Researcher: An aspartate on a helix of Halomonas glutaredoxin 3 sits against the third heavy-chain loop of our starting antibody Fv.

The target sequence is: MKAIVYSKENCGYCVRVKALLKNKGVDVTEILITDENKQHALDALTAANEGATVVVRQVPQVIIDEKYIGGYQQVCKFYGINV

The starting Fv is: VH: QVQLQQSDAELVKPGASVKISCKASGYNYFYLAIHWVKQKPEQGLEWIGYISLGLGKAKYNEKFKGKATLTADKSSSTAYMQLNSLTSEDSAVYFCKMLYSPYWGQGTTLTVSS VL: DIVMTQSQKFMSTSLGNRVSVTCKASQNIGELVAWFQQKPGQSPKTLIYSASSRQSGVPDRFTGSGSGTDFTLTINNVQSEDLAEYFCQQGFRLPYTFGGGTKLEIK

In silico complex, binder last:
Amino acid sequence: MKAIVYSKENCGYCVRVKALLKNKGVDVTEILITDENKQHALDALTAANEGATVVVRQVPQVIIDEKYIGGYQQVCKFYGINV
Amino acid sequence: QVQLQQSDAELVKPGASVKISCKASGYNYFYLAIHWVKQKPEQGLEWIGYISLGLGKAKYNEKFKGKATLTADKSSSTAYMQLNSLTSEDSAVYFCKMLYSPYWGQGTTLTVSS
Amino acid sequence: DIVMTQSQKFMSTSLGNRVSVTCKASQNIGELVAWFQQKPGQSPKTLIYSASSRQSGVPDRFTGSGSGTDFTLTINNVQSEDLAEYFCQQGFRLPYTFGGGTKLEIK
Repeated sequence: MKAIVYSKENCGYCVRVKALLKNKGVDVTEILITDENKQHALDALTAANEGATVVVRQVPQVIIDEKYIGGYQQVCKFYGINV
Repeated sequence: QVQLQQSDAELVKPGASVKISCKASGYNYFYLAIHWVKQKPEQGLEWIGYISLGLGKAKYNEKFKGKATLTADKSSSTAYMQLNSLTSEDSAVYFCKMLYSPYWGQGTTLTVSS
Repeated sequence: DIVMTQSQKFMSTSLGNRVSVTCKASQNIGELVAWFQQKPGQSPKTLIYSASSRQSGVPDRFTGSGSGTDFTLTINNVQSEDLAEYFCQQGFRLPYTFGGGTKLEIK
């Protein structure tokens, strides 16, 4: 099981979501969003959301096995964890 | 530098099938989705569909379901579009592209002639 | 399907003028529109994404504006190399439809 975590520096929820995914045994790739790669992030998130565009307004944004899951709260819901 | 390289022009007879390729190079840290577009002379651009090279999952414009089949080879970073039961209405230039990223293939001209 | 309408099929202008190419979406698509330039015999070239973000290498005389349903590509100080067809495309939801195109001619 592989995940991509789109993040930025100084992001507490990004640290939390990576730790959660690693504790579940998920192979995590973190990608810092920059002006240079923002278009590539939109391409990937949109494809993972079955063609419905994901506008990145906050981080983290998480894809698990090419499926868009969402931010920290949505990953918690994915694993049945109350926050 | 990201580049999308398409296969050469095709001249085929009505009723045949053709398979057009699009190879991505220089792109290596995101899941890759390749989109396909049709352009006929005097007509605009039509979006056909996309395929994710990761899981090989495809989405189609309903107009092209049954006409186009999208496949992928992740190991070679190549997307394919097969067009079936060709008619003169399928004669067009076909492009591969990415949606938000600014990469377009050079186009593949398909001519369907009796 | 979201219909993208470019009401002007042809536009004619002179060197140095400003022209505006319009595109209207049949529903609110936020800012999720791109603009392409296609010169005769060439692949389309991305000029603008997300309504107003200019691609690297595109001259700053090309600007994009609008949100919701009404979008504009503005070409300031038109040059002879701007002879092309211009298309919009929505990236909001499947199928990712294009406008019908606007051909710009330079007198």

How is that aspartate held?

Modeller: That is D43. It packs against H:M98 and H:Y100, and hydrogen bonds with H:S101 and the backbone of H:Y100. H: and L: mark the binder's heavy and light chains, target residues have no prefix, and numbering runs sequentially along each chain. Nearby, CDR-H2 and CDR-L3 meet the target loop carrying E50, G51 and T53. Every structure and change in binding here is a prediction, not a measurement.

Researcher: What happens with the candidate H:Y31->I + L:G91->L?

Modeller: Predicted binding is weaker than for the starting design, which remains the incumbent. In CDR-H1, H:Y31 lies against I4, I63 and E66, whereas isoleucine finds no lasting contact. In CDR-L3, the backbone hydrogen bond at L:91 moves from T53 to H40, and the Fv sits differently on the target. Losing the broad aromatic ring may contribute, but the two edits cannot be separated here.

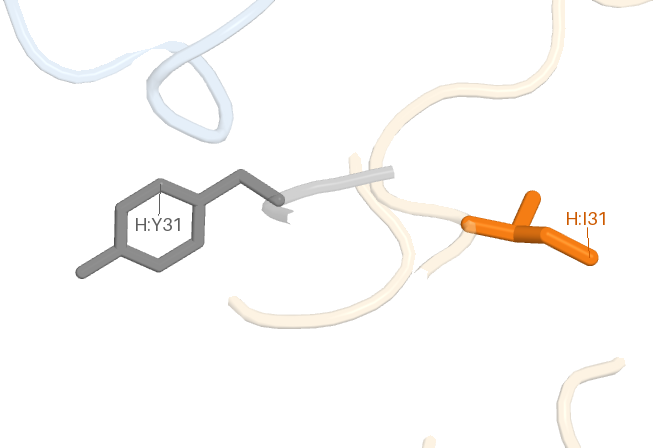
H:Y31->I, with the old binder laid onto the new pose, the old side chain gray and the new one orange; target residues, blue in close-ups, are too distant to be drawn. Throughout, dashed lines are the polar contacts of just the one model drawn; some don't hold up in repeat predictions, and the text doesn't count them.

Researcher: And H:Y100->F, in CDR-H3?

Modeller: It scores above the starting design and becomes the incumbent. Phenylalanine keeps the packing against Q39, L42, D43 and T53, along with the backbone hydrogen bonds to Q39 and D43. Only the hydroxyl's bond to T53 goes. I infer that the ring does the useful work, and that the hydroxyl may not repay the cost of shedding its water.

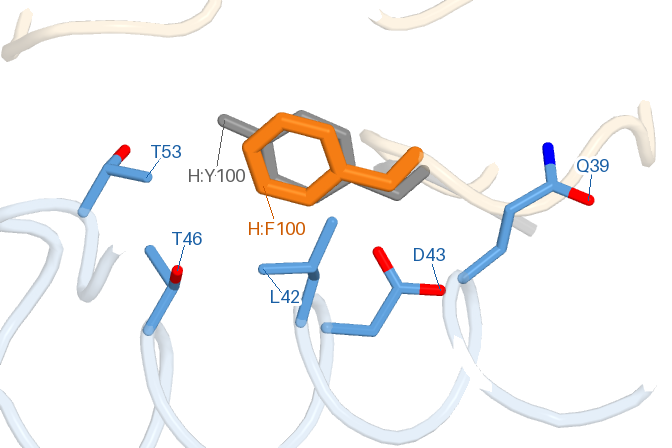
H:Y100->F among target residues Q39, L42, D43, T46 and T53.

Researcher: What about H:G54->A + H:L99->A?

Modeller: Computed binding goes down sharply. In the incumbent, H:G54 of CDR-H2 only grazes E66, and H:L99 of CDR-H3 only grazes D43 and T46. With both alanines, the Fv has no reliable placement. Glycine's flexibility or leucine's bulk may help shape its loop, but such faint contacts do not explain the loss.

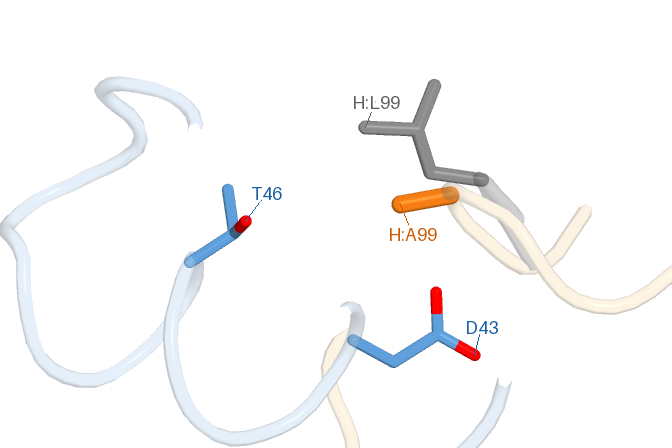
H:L99->A beside target residues D43 and T46.

Researcher: How does H:Y50->N + L:Y96->S fare?

Modeller: It is expected to be a much weaker binder. Both tyrosines, one in CDR-H2 and one in CDR-L3, press against G51 and hydrogen bond to its backbone. Neither replacement keeps a steady contact, and L:L32 also comes away from T53 and V55. Glycine leaves its backbone accessible to large rings, and the shorter side chains probably cannot reach it. The share due to each edit is unknown.

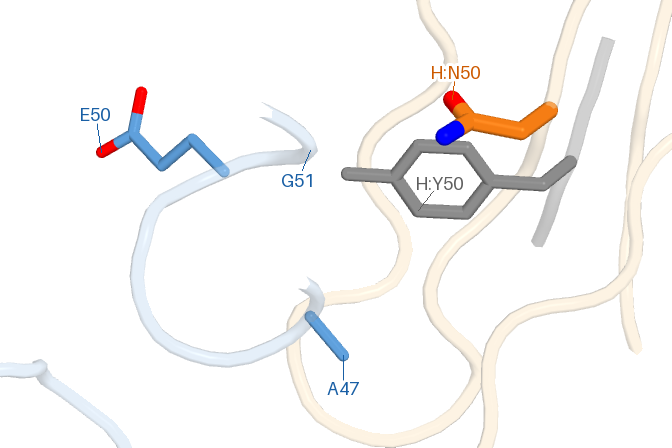
H:Y50->N with target residues A47, E50 and G51.

Researcher: What does H:F100->N do?

Modeller: Predicted binding is greatly reduced. The ring that lies across Q39, L42, D43 and T53 is gone, and no dependable pose emerges. Asparagine could in principle make the same backbone hydrogen bonds, so the site seems to need the large packing surface that phenylalanine and tyrosine share.

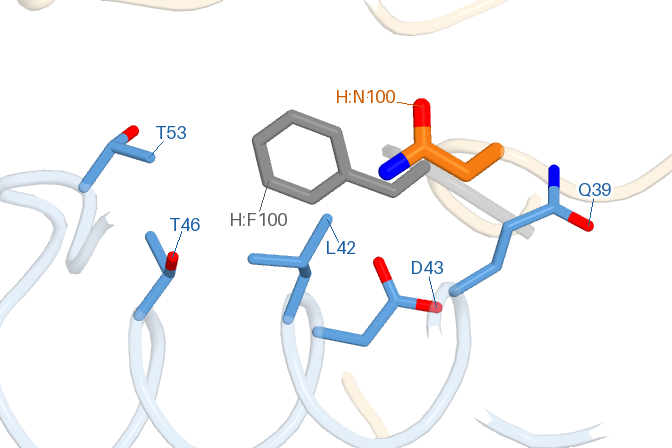
H:F100->N laid onto the earlier design's pose, with target residues Q39, L42, D43, T46 and T53.

Researcher: And H:L99->P?

Modeller: That candidate scores far below the incumbent. Leucine's light touch on D43 and T46 gives way to an uncertain pose. Proline restricts the backbone and removes much of the side chain, and either change could disturb how the loop presents H:F100.

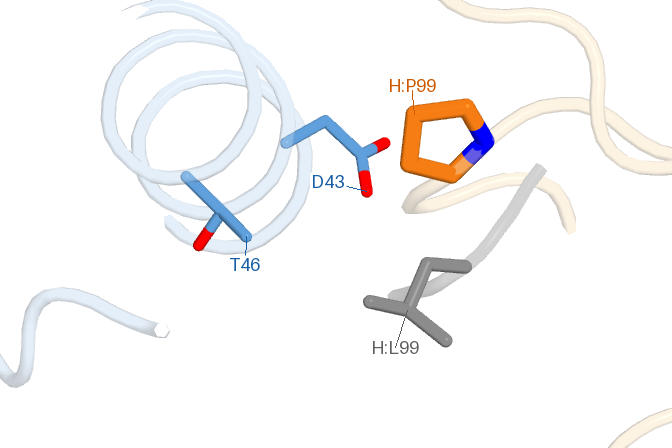
H:L99->P laid onto the earlier design's pose, near target residues D43 and T46.

Researcher: What comes of H:A33->L + H:P102->M?

Modeller: Predicted binding is far weaker. H:A33 in CDR-H1 just brushes A47, and H:P102 in CDR-H3 just brushes Q39; after the edits, the complex cannot be modelled with confidence. One edit adds bulk and the other frees a constrained backbone, but this pair does not show which matters.

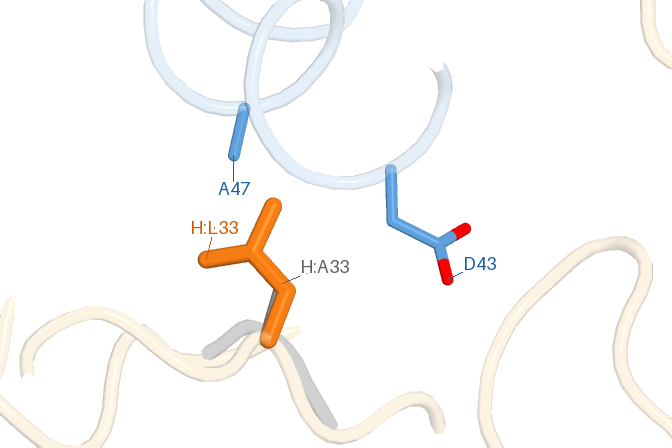
H:A33->L laid onto the earlier design's pose, with target residues D43 and A47.

Researcher: How about H:L99->K?

Modeller: Computed binding goes down a long way. Although leucine sits near the acidic D43, lysine yields no credible pose, so there is no salt bridge to point to. Alanine, proline and lysine here all accompany large losses, though alanine comes with a second edit. That suggests a structural role for this hydrophobic side chain, despite its slight contact with the target.

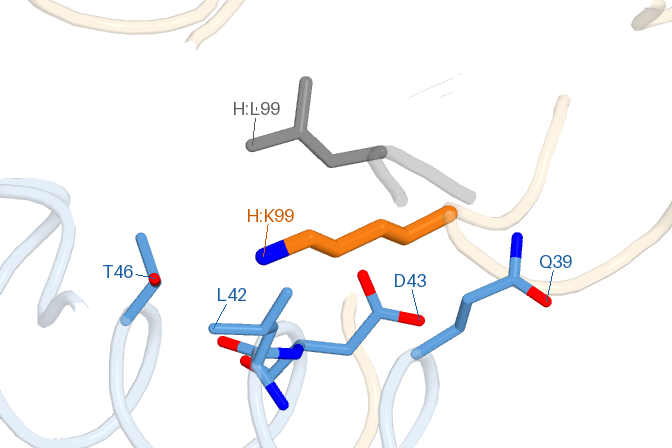
H:L99->K laid onto the earlier design's pose, with target residues Q39, L42, D43 and T46.

Researcher: What happens with H:L55->K + L:F92->L?

Modeller: Predicted binding is improved, and both edits join H:Y100->F in the incumbent. In CDR-H2, H:L55 simply rests against E66. Lysine keeps that packing, hydrogen bonds to the backbone of D65, and bonds to E66 through its own backbone. Its positive charge plausibly suits this acidic patch. In CDR-L3, L:F92 hardly meets T53, whereas with leucine the two backbones hydrogen bond. Either edit, or both, could supply the gain.

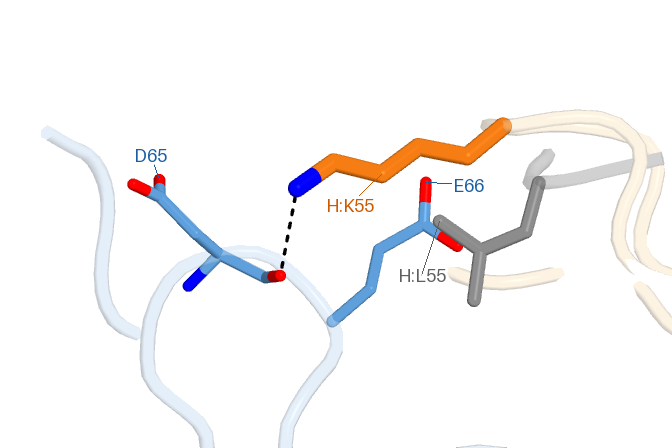
H:L55->K beside target residues D65 and E66.

Researcher: And H:N28->T + H:G54->H?

Modeller: Predicted binding is essentially unchanged, so the incumbent stays. H:28 in CDR-H1 has no stable target contact with either side chain, and histidine at H:54 skims E66 much as glycine does. Elsewhere, H:Y50 and H:K59 gain hydrogen bonds to the E50 backbone, and L:Y96 gains one to the T53 backbone. Meanwhile, H:K55 loses its bonds to D65 and E66, and H:K59 its salt bridge with E50. These shifts may roughly cancel.

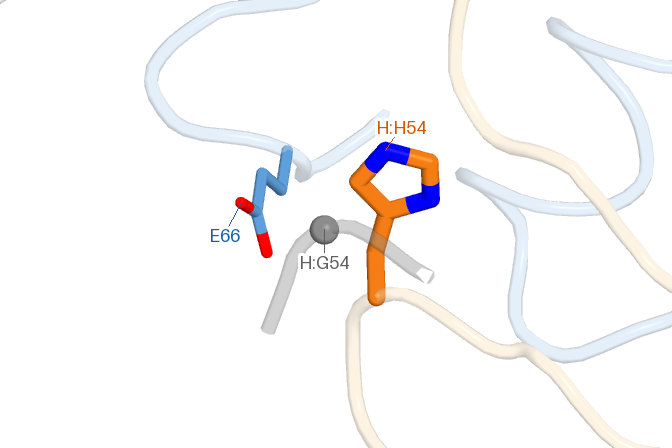
H:G54->H next to target residue E66.

Researcher: What does H:A33->L do alone?

Modeller: It scores far below the incumbent. Leucine packs against A47, which alanine scarcely reaches, and H:Y50 gains a hydrogen bond to the E50 backbone. However, H:Y29 leaves N37, H:F30 leaves T29, and H:K55 loses its bond to the D65 backbone. The added bulk may shift how the Fv sits, though these contacts alone do not account for so large a drop.

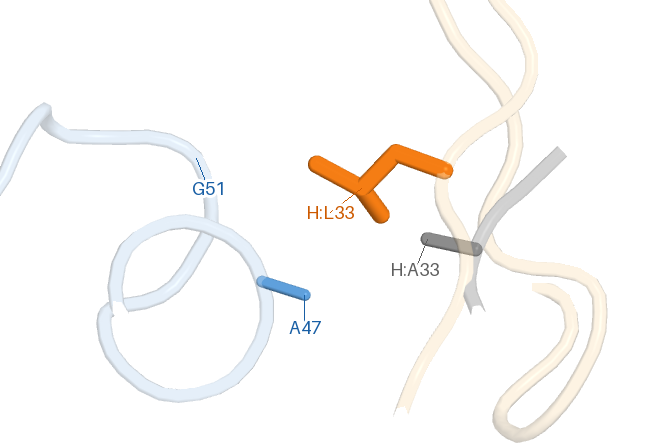
H:A33->L with target residues A47 and G51.

Researcher: How does H:F30->T + L:R93->F compare?

Modeller: This is expected to be a far weaker binder. In the incumbent, H:F30 of CDR-H1 lies against I4 and T29, while L:R93 of CDR-L3 is at the very edge of contact with G51. The candidate has no trustworthy pose. Losing the heavy-chain ring or replacing a charged light-chain residue with an aromatic one could each be responsible.

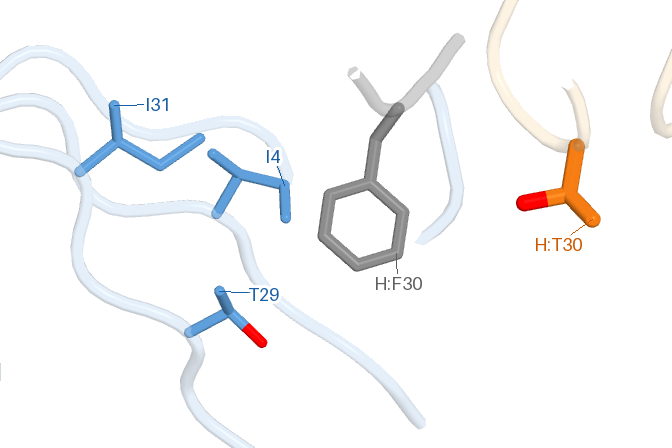
H:F30->T laid onto the earlier design's pose, with target residues I4, T29 and I31.

Researcher: What about H:Y50->H + H:Y103->F?

Modeller: Predicted binding is reduced. Histidine at H:50 only skims E50 and G51, without tyrosine's packing and hydrogen bond at G51. In CDR-H3, either ring at H:103 rests against the target's H40. Elsewhere, H:K55 switches from the D65 backbone to that of E66 and L:Y96 gains a bond to T53, but L:L32 leaves V55 and L:L92 loses its backbone pairing with T53. The contacts point toward H:50 as the cause, although no candidate isolates it.

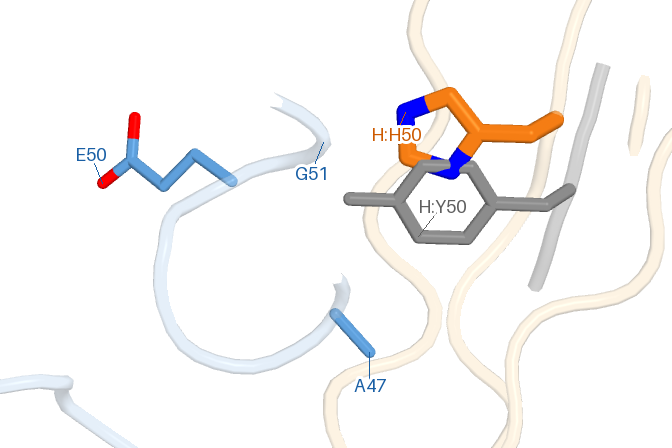
H:Y50->H with target residues A47, E50 and G51.

Researcher: And H:A33->L + L:G91->L?

Modeller: Computed binding goes up, and this candidate becomes the incumbent. H:L33 packs against A47, while L:L91 keeps the backbone hydrogen bond that glycine makes to T53. H:Y50 gains a bond to the E50 backbone, and L:Y96 gains bonds to the backbone and side chain of T53. H:Y29 comes off N37, and H:F30 off I4 and T29.

H:A33->L alone scores far below the same incumbent, so L:G91->L makes the difference in this setting. Perhaps the two leucines together seat L:Y96 better against the target loop. Whether L:G91->L helps alone is unknown, and its pairing with H:Y31->I scores below the start.

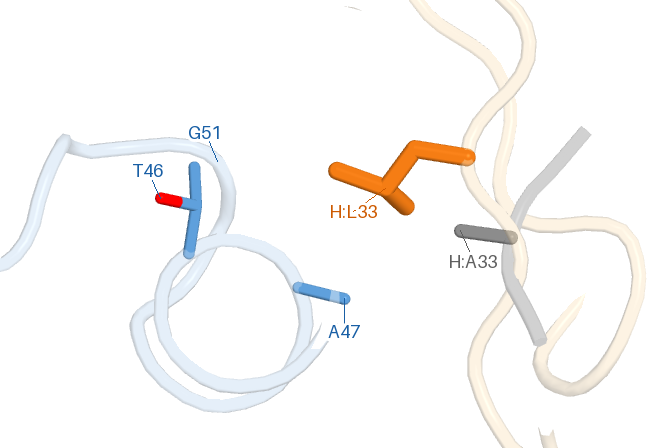
H:A33->L with target residues T46, A47 and G51.

Researcher: What does H:F100->P do?

Modeller: Predicted binding is much weaker, and no convincing pose remains. Proline removes the ring that covers Q39, L42, D43 and T53. It also lacks an amide hydrogen, at a position whose backbone bonds to Q39 and D43. Both losses probably matter, although asparagine shows that keeping the amide is not enough.

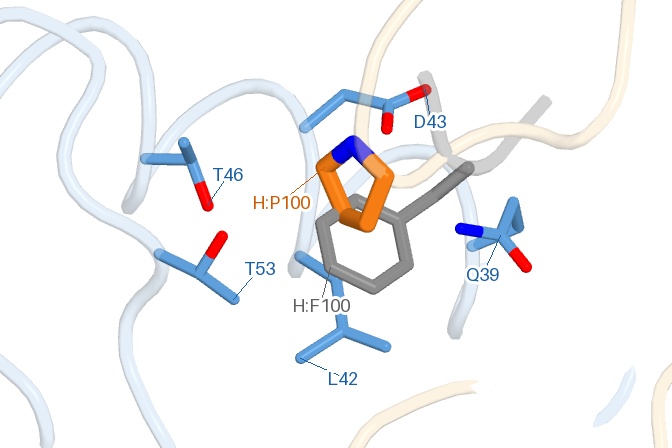
H:F100->P among target residues Q39, L42, D43, T46 and T53.

Researcher: Which design is best overall?

Modeller: The one carrying H:A33->L + H:L55->K + H:Y100->F + L:G91->L + L:F92->L. It scores far above the start, and its interface is predicted with confidence.

Its sequence is: VH: QVQLQQSDAELVKPGASVKISCKASGYNYFYLLIHWVKQKPEQGLEWIGYISLGKGKAKYNEKFKGKATLTADKSSSTAYMQLNSLTSEDSAVYFCKMLFSPYWGQGTTLTVSS VL: DIVMTQSQKFMSTSLGNRVSVTCKASQNIGELVAWFQQKPGQSPKTLIYSASSRQSGVPDRFTGSGSGTDFTLTINNVQSEDLAEYFCQQLLRLPYTFGGGTKLEIK

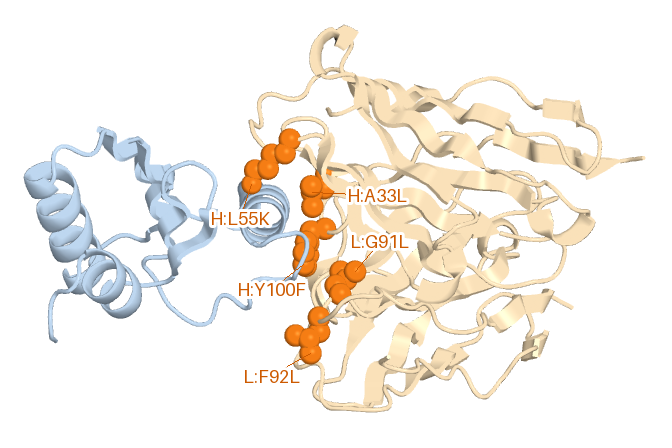
The whole final complex, with the target pale blue, the binder pale orange and the side chains that differ from the start as orange spheres.

Researcher: So what does this target want from a binder?

Modeller: At the helix, the predictions favor an aromatic ring at H:100, phenylalanine over tyrosine, with a backbone free to bond to Q39 and D43. Around it, H:M98 packs against D43, the small, polar H:S101 bonds to H40 and D43, H:Y103 rests on H40, and L:Y49 and L:Q55 meet Q39.

At the target loop, they favor tyrosines at H:50 and L:96, long enough to hydrogen bond with the backbone from E50 to T53. Lysines suit the acidic edges, where H:K57 pairs with E50 and H:K55, which arrives together with L:L92, reaches the E66 backbone. H:Y31 also packs against E66. Leucine at H:33 covers A47, but is favored only alongside leucine at L:91.

The predictions argue against removing the ring at H:100, shortening the tyrosines that face G51, or replacing H:L99, however little of the target it touches. They also favor judging edits in combination, because a side chain that lowers computed binding alone can belong to a pair that raises it.